# A nanobody against the helical face of a bacterial toxin

The target is a bacterial toxin with this sequence: MPIYKFTAKAQQDLTRIIHYTVEMWGQVQATTYIDGLESRAESLAQTPKIAKPCPDIYTGLRCFPYENHLLYFMEAPHGITIVRVLHEGMNPALHLEDAQNYKSKG

The starting binder is a nanobody with this sequence: QVQLVESGGGLVQAGGSLRLSCAASGSISIIRYTGWYRQAPGKQRDFLAVISRDGSTEYADSVKGRFTISRDNAKNTAYLQMNSLKVEDTAVYYCAASYFGSILWAYWGQGTQVTVSS

Structure prediction before any mutation:
Amino acid sequence: MPIYKFTAKAQQDLTRIIHYTVEMWGQVQATTYIDGLESRAESLAQTPKIAKPCPDIYTGLRCFPYENHLLYFMEAPHGITIVRVLHEGMNPALHLEDAQNYKSKG
Amino acid sequence: QVQLVESGGGLVQAGGSLRLSCAASGSISIIRYTGWYRQAPGKQRDFLAVISRDGSTEYADSVKGRFTISRDNAKNTAYLQMNSLKVEDTAVYYCAASYFGSILWAYWGQGTQVTVSS
Repeated sequence: MPIYKFTAKAQQDLTRIIHYTVEMWGQVQATTYIDGLESRAESLAQTPKIAKPCPDIYTGLRCFPYENHLLYFMEAPHGITIVRVLHEGMNPALHLEDAQNYKSKG
Repeated sequence: QVQLVESGGGLVQAGGSLRLSCAASGSISIIRYTGWYRQAPGKQRDFLAVISRDGSTEYADSVKGRFTISRDNAKNTAYLQMNSLKVEDTAVYYCAASYFGSILWAYWGQGTQVTVSS
């Protein structure tokens, strides 16, 4: 059964988002964000091709919207690996150089 | 922020039993998973058991049938019941907590020593 995983950088992205959500809107909103993200990630692991390719950033990268963020991920033998979670207003080229470094290493 | 505090470690004879506790405080409603790990001197930290918010559990093969993870939601505490202890179970035991099922441990306790003597 395909599964999702996070890179260390994606983990950092999500930890910031979750802690900010708790601080600004409380634990109920953070719980809602976490539950929805997990459901979306499970769906993407099953059917990764529903996400749009982002080849102008890096070959093999896909992105999918979730709340005010975009999930950036790569297909992998286990399902998918989410490499970044960035706010939808960010310039992805400026923030995805670290994802390129992770892919080139492994 | 979430804080995790382990307790219940100590010295026990082989064949004995011990129950570890992991008390959580702070923003605990964001926690989906609580797990137990151990680290023997000179070794890497080994997975032992995990329990989800819905009560589902999973165990490392090395401890299946001897260890049981459980939780008390009213006390915000997870437990590791360890039976039939062996000298090779000697280690520092850590609890961990995560908000995702992909084994993304965001919080760790400071650990509690378990020593099993023959």

The site runs along the target's helices, from Q11 to E42, and includes Y4 and F6 on a strand. It offers nonpolar side chains (L14, I18, I34), polar ones (Q11, H19, Q27) and acidic ones (D35, E38, E42). Numbering is sequential along each chain and follows no antibody scheme.

All structures here are modeled, and their binding effects are estimates that no experiment has tested. Each round makes two replacements in the parent sequence, the best design so far. The first parent has no reliably predicted position on the target.

## The binder's CDR1 and CDR3 loops

In round 1, making Y99->I and S102->D in the binder's CDR3 would probably compromise binding. The pair trades an aromatic ring for a branched chain and adds a negative charge. Neither design docks reliably, so contacts cannot explain the decline, and the parent stays.

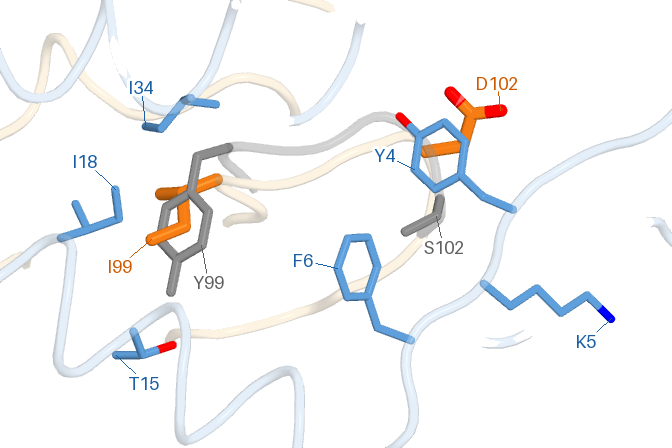
Y99->I and S102->D are shown with target Y4, F6, I18 and I34, with old side chains gray, new ones orange and target residues blue. Each close-up shows one of several predicted models, with close polar atoms joined by dashes; the discussion ignores those that don't recur across predictions.

Where round 2 makes R32->Y in CDR1 and G101->Y in CDR3, predicted affinity slips. Adding two rings and removing a positive charge leaves the placement uncertain, with no dependable contacts to interpret. Both replacements are dropped.

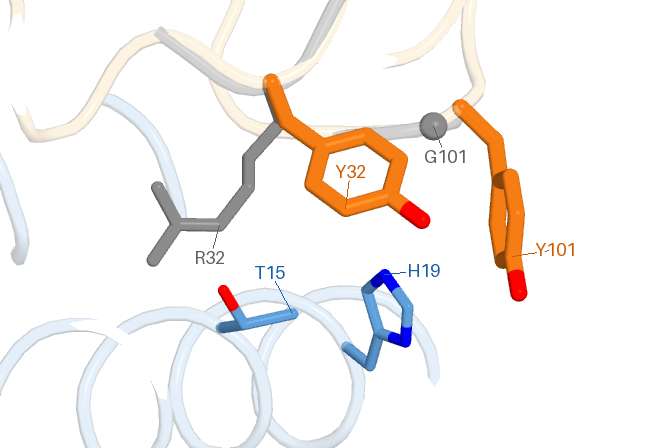
R32->Y and G101->Y are shown with target T15 and H19, the old binder overlaid on the new pose.

The predicted effect of R32->K and G101->R in round 3 is favorable. A credible complex now appears: binder K32 lies against target I34 and forms salt bridges with D35 and E38, while binder R101 only grazes Y4 and E38. Positive side chains plausibly suit this acidic patch, though neither replacement can claim the gain alone. Both enter the parent sequence.

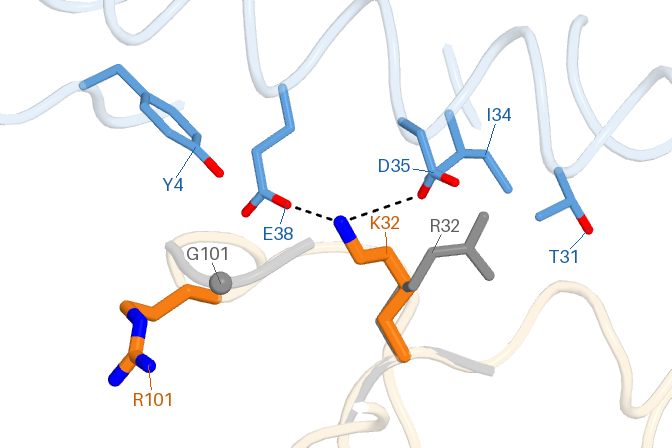
R32->K and G101->R are shown with target Y4, I34, D35 and E38.

If round 4's I28->V and F100->W are made, binding is likely to suffer. In the parent, binder I28 just brushes target Q27, whereas F100 nestles among F6, L14, I18, I34, L37 and E38. The variant no longer docks convincingly, perhaps because tryptophan is too bulky for that space. The parent stays.

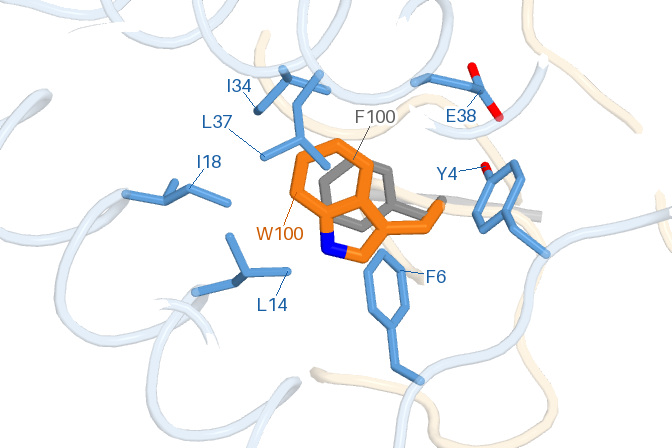
F100->W is shown with target F6, L14, I18, I34, L37 and E38.

With S29->L and Y99->F in round 5, modeled affinity climbs. In CDR1, L29 gives up serine's hydrogen bonds to target Q27 and T31 and rests against both instead. In CDR3, F99 loses tyrosine's hydrogen bond to target H19, keeps I18 and I34, and adds T15. Binder I30 also reaches V22, while K32 leaves I34. Nonpolar packing may outweigh the lost hydrogen bonds, and both replacements carry forward.

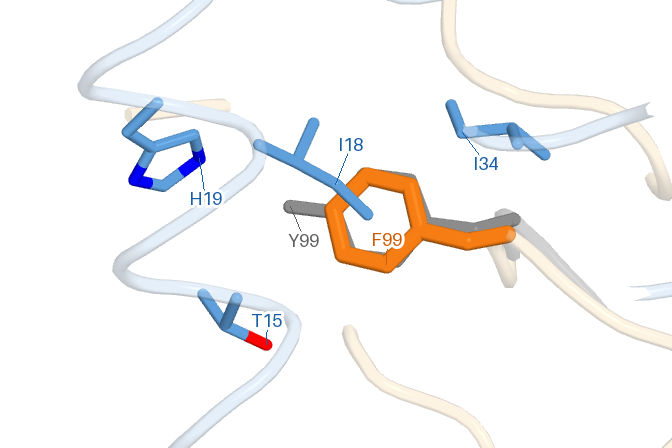
Y99->F is shown with target T15, I18, H19 and I34.

## The target's strand and neighboring helices

The computed effect of I28->V and S102->I in round 6 is beneficial. Binder position 28 goes from no steady contact to a light touch on target Q27. S102 only skims target F6 and Q11, but I102 packs against Y4 and F6 and hydrogen bonds to E38 through its backbone. Binder R101 gains hydrogen bonds to S39 and the E38 backbone, while K32 and Y33 lose their links to E38 and I30 leaves V22. A better-seated CDR3 may account for the gain, and both replacements are kept.

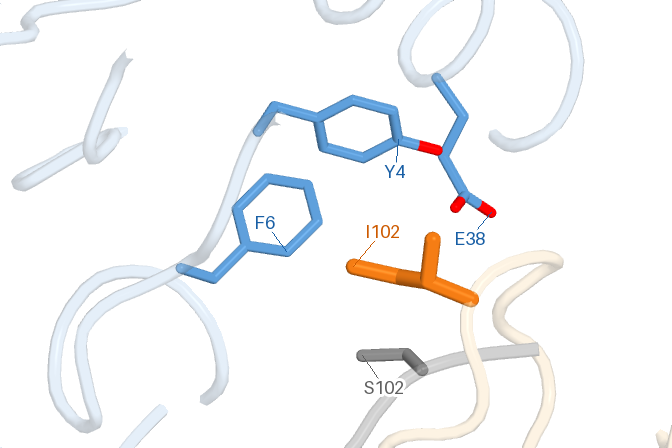
S102->I is shown with target Y4, F6 and E38, the old binder overlaid on the new pose.

Round 7's S27->G and L104->F would probably weaken binding. G27 retains little of serine's contact with target Q27. F104 keeps leucine's contacts with target F6 and Q11 and adds L14, but binder R101 loses its hydrogen bonds to S39 and the E38 backbone. Extra packing in one place may be unsettling the loop in another. The parent stays.

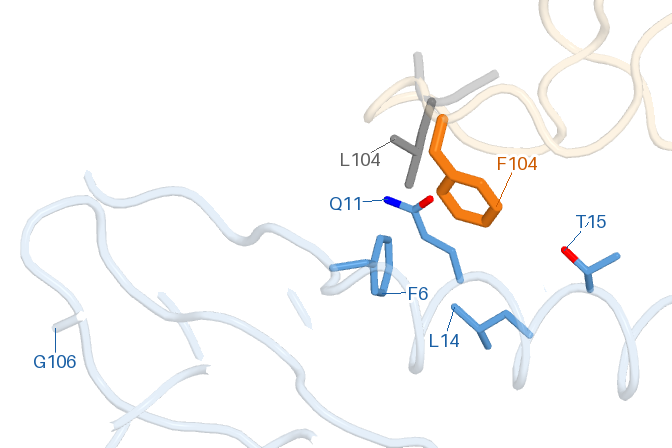
L104->F is shown with target F6, Q11, L14 and T15.

Where round 8 makes R101->P and Y107->L, both in CDR3, predicted affinity falls sharply. The parent's R101 engages target E38 and S39 and forms a salt bridge with E42, while its Y107 packs against and hydrogen bonds to H19. The variant has no trustworthy pose. Proline lacks both a charge and a backbone NH, and leucine lacks a hydroxyl, so either could be responsible. Neither is kept.

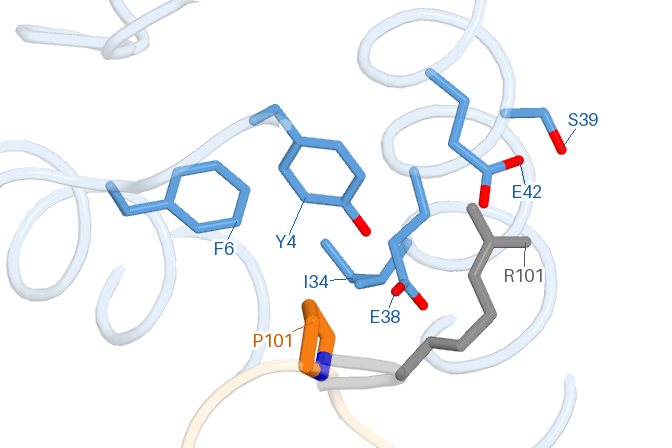
R101->P is shown with target E38, S39 and E42.

The modeled effect of F99->L and I102->N in round 9 is strongly detrimental. Binder F99 spans target L14, T15, I18 and I34, whereas L99 reaches only I18. N102 keeps Y4 but loses F6 and the backbone hydrogen bond to E38. Leucine seems too small to cover the surface that the ring does, and the parent stays.

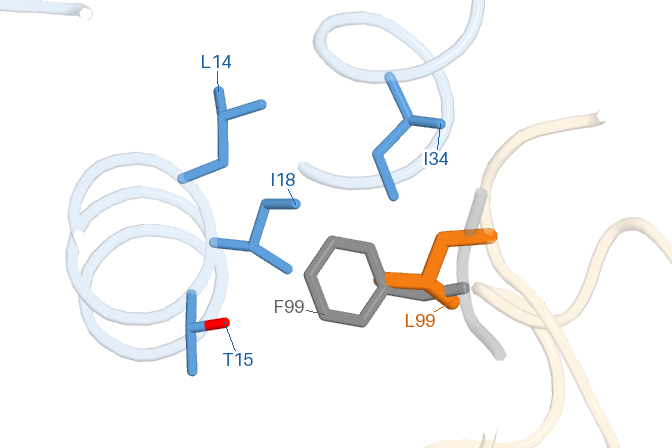
F99->L is shown with target L14, T15, I18 and I34.

If round 10's I102->G and L104->G are made, binding is expected to stay about the same. The glycines only graze the target's strand and Q11, where the larger side chains packed, and binder R101 loses hydrogen bonds to E38. New contacts may compensate: binder I30 meets I34, F100 meets Y4, and K32 regains its salt bridge with E38. Neither large side chain appears indispensable, but without a gain the parent stays.

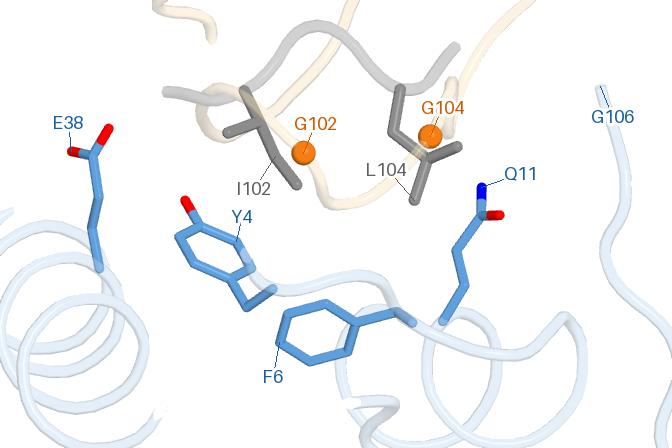
I102->G and L104->G are shown with target Y4, F6, Q11 and E38.

## The nonpolar patch around target F6 and L14

With F100->I and Y107->H in round 11, computed affinity drops. Binder I100 keeps phenylalanine's contacts with target F6, L14 and E38 but not Q11. H107 only brushes target H19, losing tyrosine's hydrogen bond and packing, and binder F99 leaves T15. The looser hold on H19 may contribute, and both replacements are dropped.

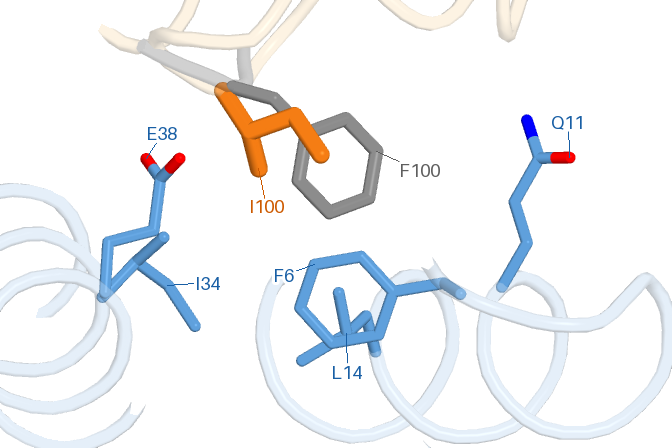
F100->I is shown with target F6, Q11, L14 and E38.

The predicted effect of S27->G and L104->S in round 12 is markedly unfavorable. G27 again loosens from target Q27, and S104 loses F6 and only skims Q11. Binder I30 leaves Q27, and R101 loses some of its hold on E38. Since glycine at 104 is tolerated in round 10, lost leucine packing alone is an unlikely explanation. S27->G, shared with round 7, may contribute. The parent stays.

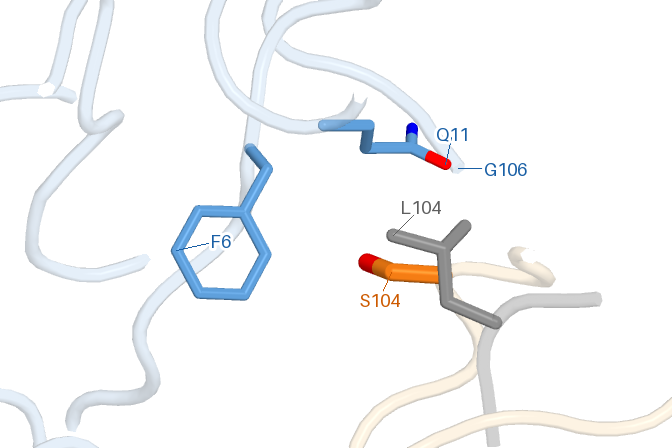
L104->S is shown with target F6 and Q11.

Making Y33->S and F100->L in round 13 would probably improve binding greatly. Binder position 33, in CDR1, has no steady target contact before or after. L100 retains target F6, L14 and E38 and gives up Q11, while binder R101 gains a hydrogen bond to the D35 backbone. I100 has the same partners in round 11 yet fares worse, so contacts do not explain the size of this gain. Leucine's shape, the smaller residue at 33 or the retained Y107 could all matter. Both replacements carry forward.

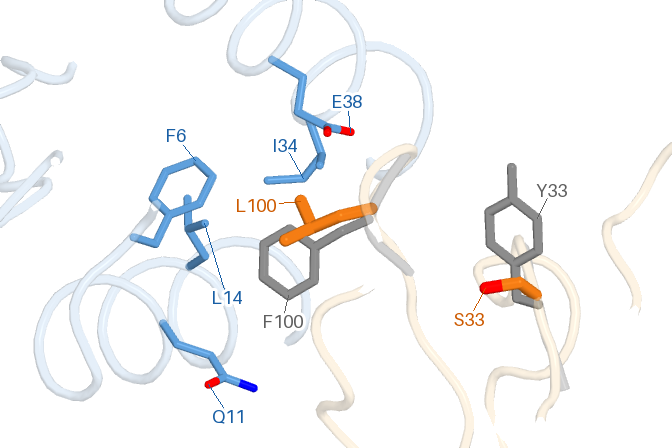
F100->L and Y33->S are shown with target F6, Q11, L14 and E38.

## The acidic patch and the edges of the site

Where round 14 makes R101->Q and I102->F, modeled affinity plunges. Binder R101 engages target D35, E38, S39 and E42, but Q101 keeps only the backbone hydrogen bond to E38. F102 settles on target I3 and Y4, giving up F6 and its own bond to E38. Glutamine is shorter than arginine and uncharged, which likely explains the lost salt bridge with E42. The parent stays.

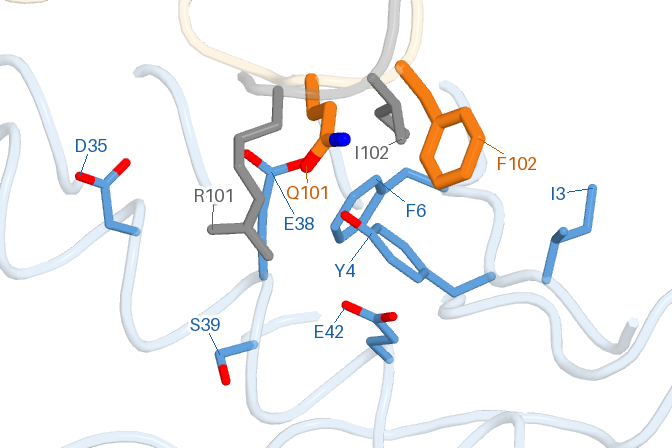
R101->Q and I102->F are shown with target I3, Y4, F6, D35, E38, S39 and E42.

The computed effect of F99->L and R101->H in round 15 is severely detrimental. L99 again reaches only target I18, and H101, short and mostly neutral, keeps just the backbone hydrogen bond to E38. The pair appears to thin both the nonpolar and the charged parts of the interface, and it is dropped.

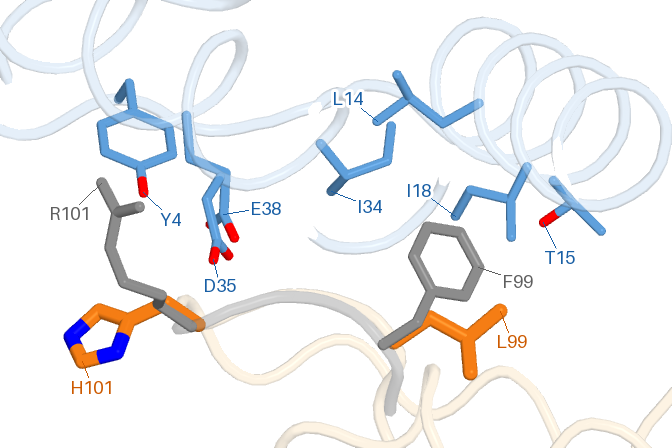
R101->H and F99->L are shown with target L14, T15, I18, I34, D35 and E38.

If round 16's G26->R and L29->I are made in CDR1, binding is predicted to be much weaker. R26 loses glycine's faint contact with target Q27. I29 keeps leucine's backbone hydrogen bond to Q27 but not its packing, and binder S27 loses its packing there too. Replacing a flexible glycine and moving a branch nearer the backbone may reshape the loop. The parent stays.

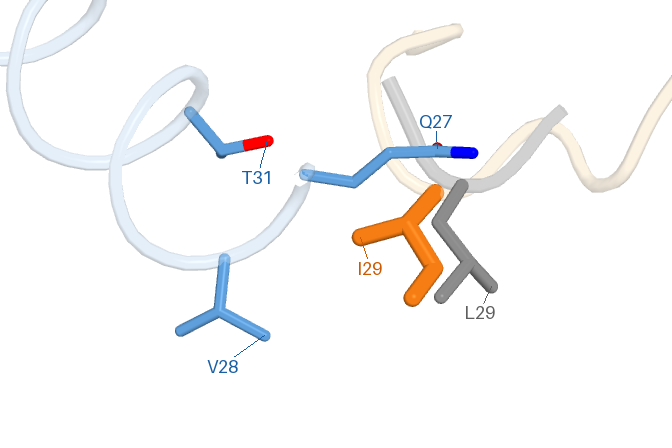
L29->I is shown with target Q27, V28 and T31.

With I102->R and A106->W in round 17, both in CDR3, expected affinity falls steeply. R102 trades target F6 for I3, keeps Y4 and E38, and adds a hydrogen bond to the Y4 backbone. Where alanine only grazes the target, W106 packs against Q11 and L14 and hydrogen bonds to T15, although binder W105 loses its backbone bond to Q11. The added contacts do not account for the decline, which may reflect crowding. The parent stays.

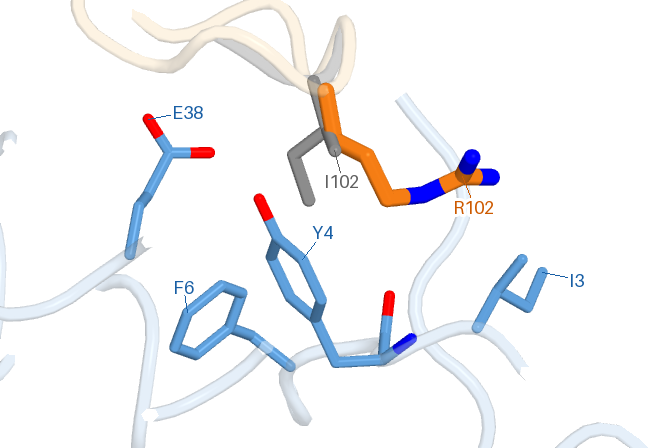
I102->R is shown with target I3, Y4, F6 and E38.

## The whole interface

The best design comes from round 13. It has a confidently modeled interface and is predicted to bind far better than the start, carrying I28->V, S29->L, R32->K, Y33->S, Y99->F, F100->L, G101->R and S102->I.

Its sequence is: QVQLVESGGGLVQAGGSLRLSCAASGSVLIIKSTGWYRQAPGKQRDFLAVISRDGSTEYADSVKGRFTISRDNAKNTAYLQMNSLKVEDTAVYYCAASFLRIILWAYWGQGTQVTVSS

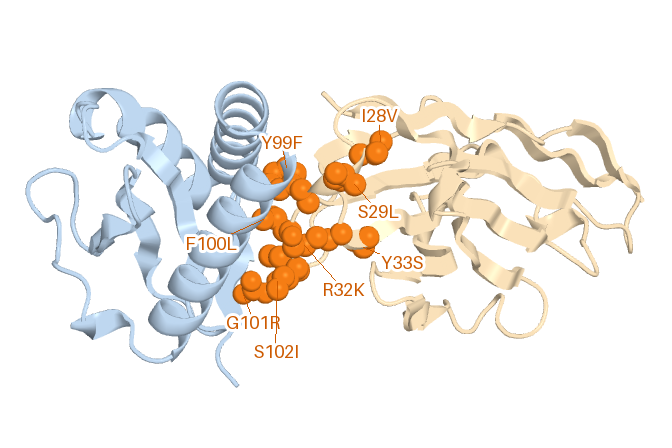
The final complex is shown with the target pale blue, the binder pale orange and side chains that differ from the start as orange spheres.

The predictions favor a CDR3 that joins nonpolar packing to a long positive side chain. Binder F99 spreads its ring over target L14, T15, I18 and I34, and the medium-sized L100 fits against F6 and L14. Binder R101 reaches across D35, E38, S39 and E42, with K32 adding a salt bridge to D35. At the edges, the models favor keeping binder Y107 against target H19, and S27, L29 and I30 around Q27. Binder I102 and L104 suit target F6, although a pair of glycines there is tolerated.

The predictions disfavor designs with aliphatic residues at binder position 99, tryptophan at 100, neutral residues at 101, glycine at 27, or added bulk at 102, 104 and 106. Because every replacement comes with a partner, these preferences remain inferences, and the firmest are those that recur: keep the ring at 99 and the arginine at 101.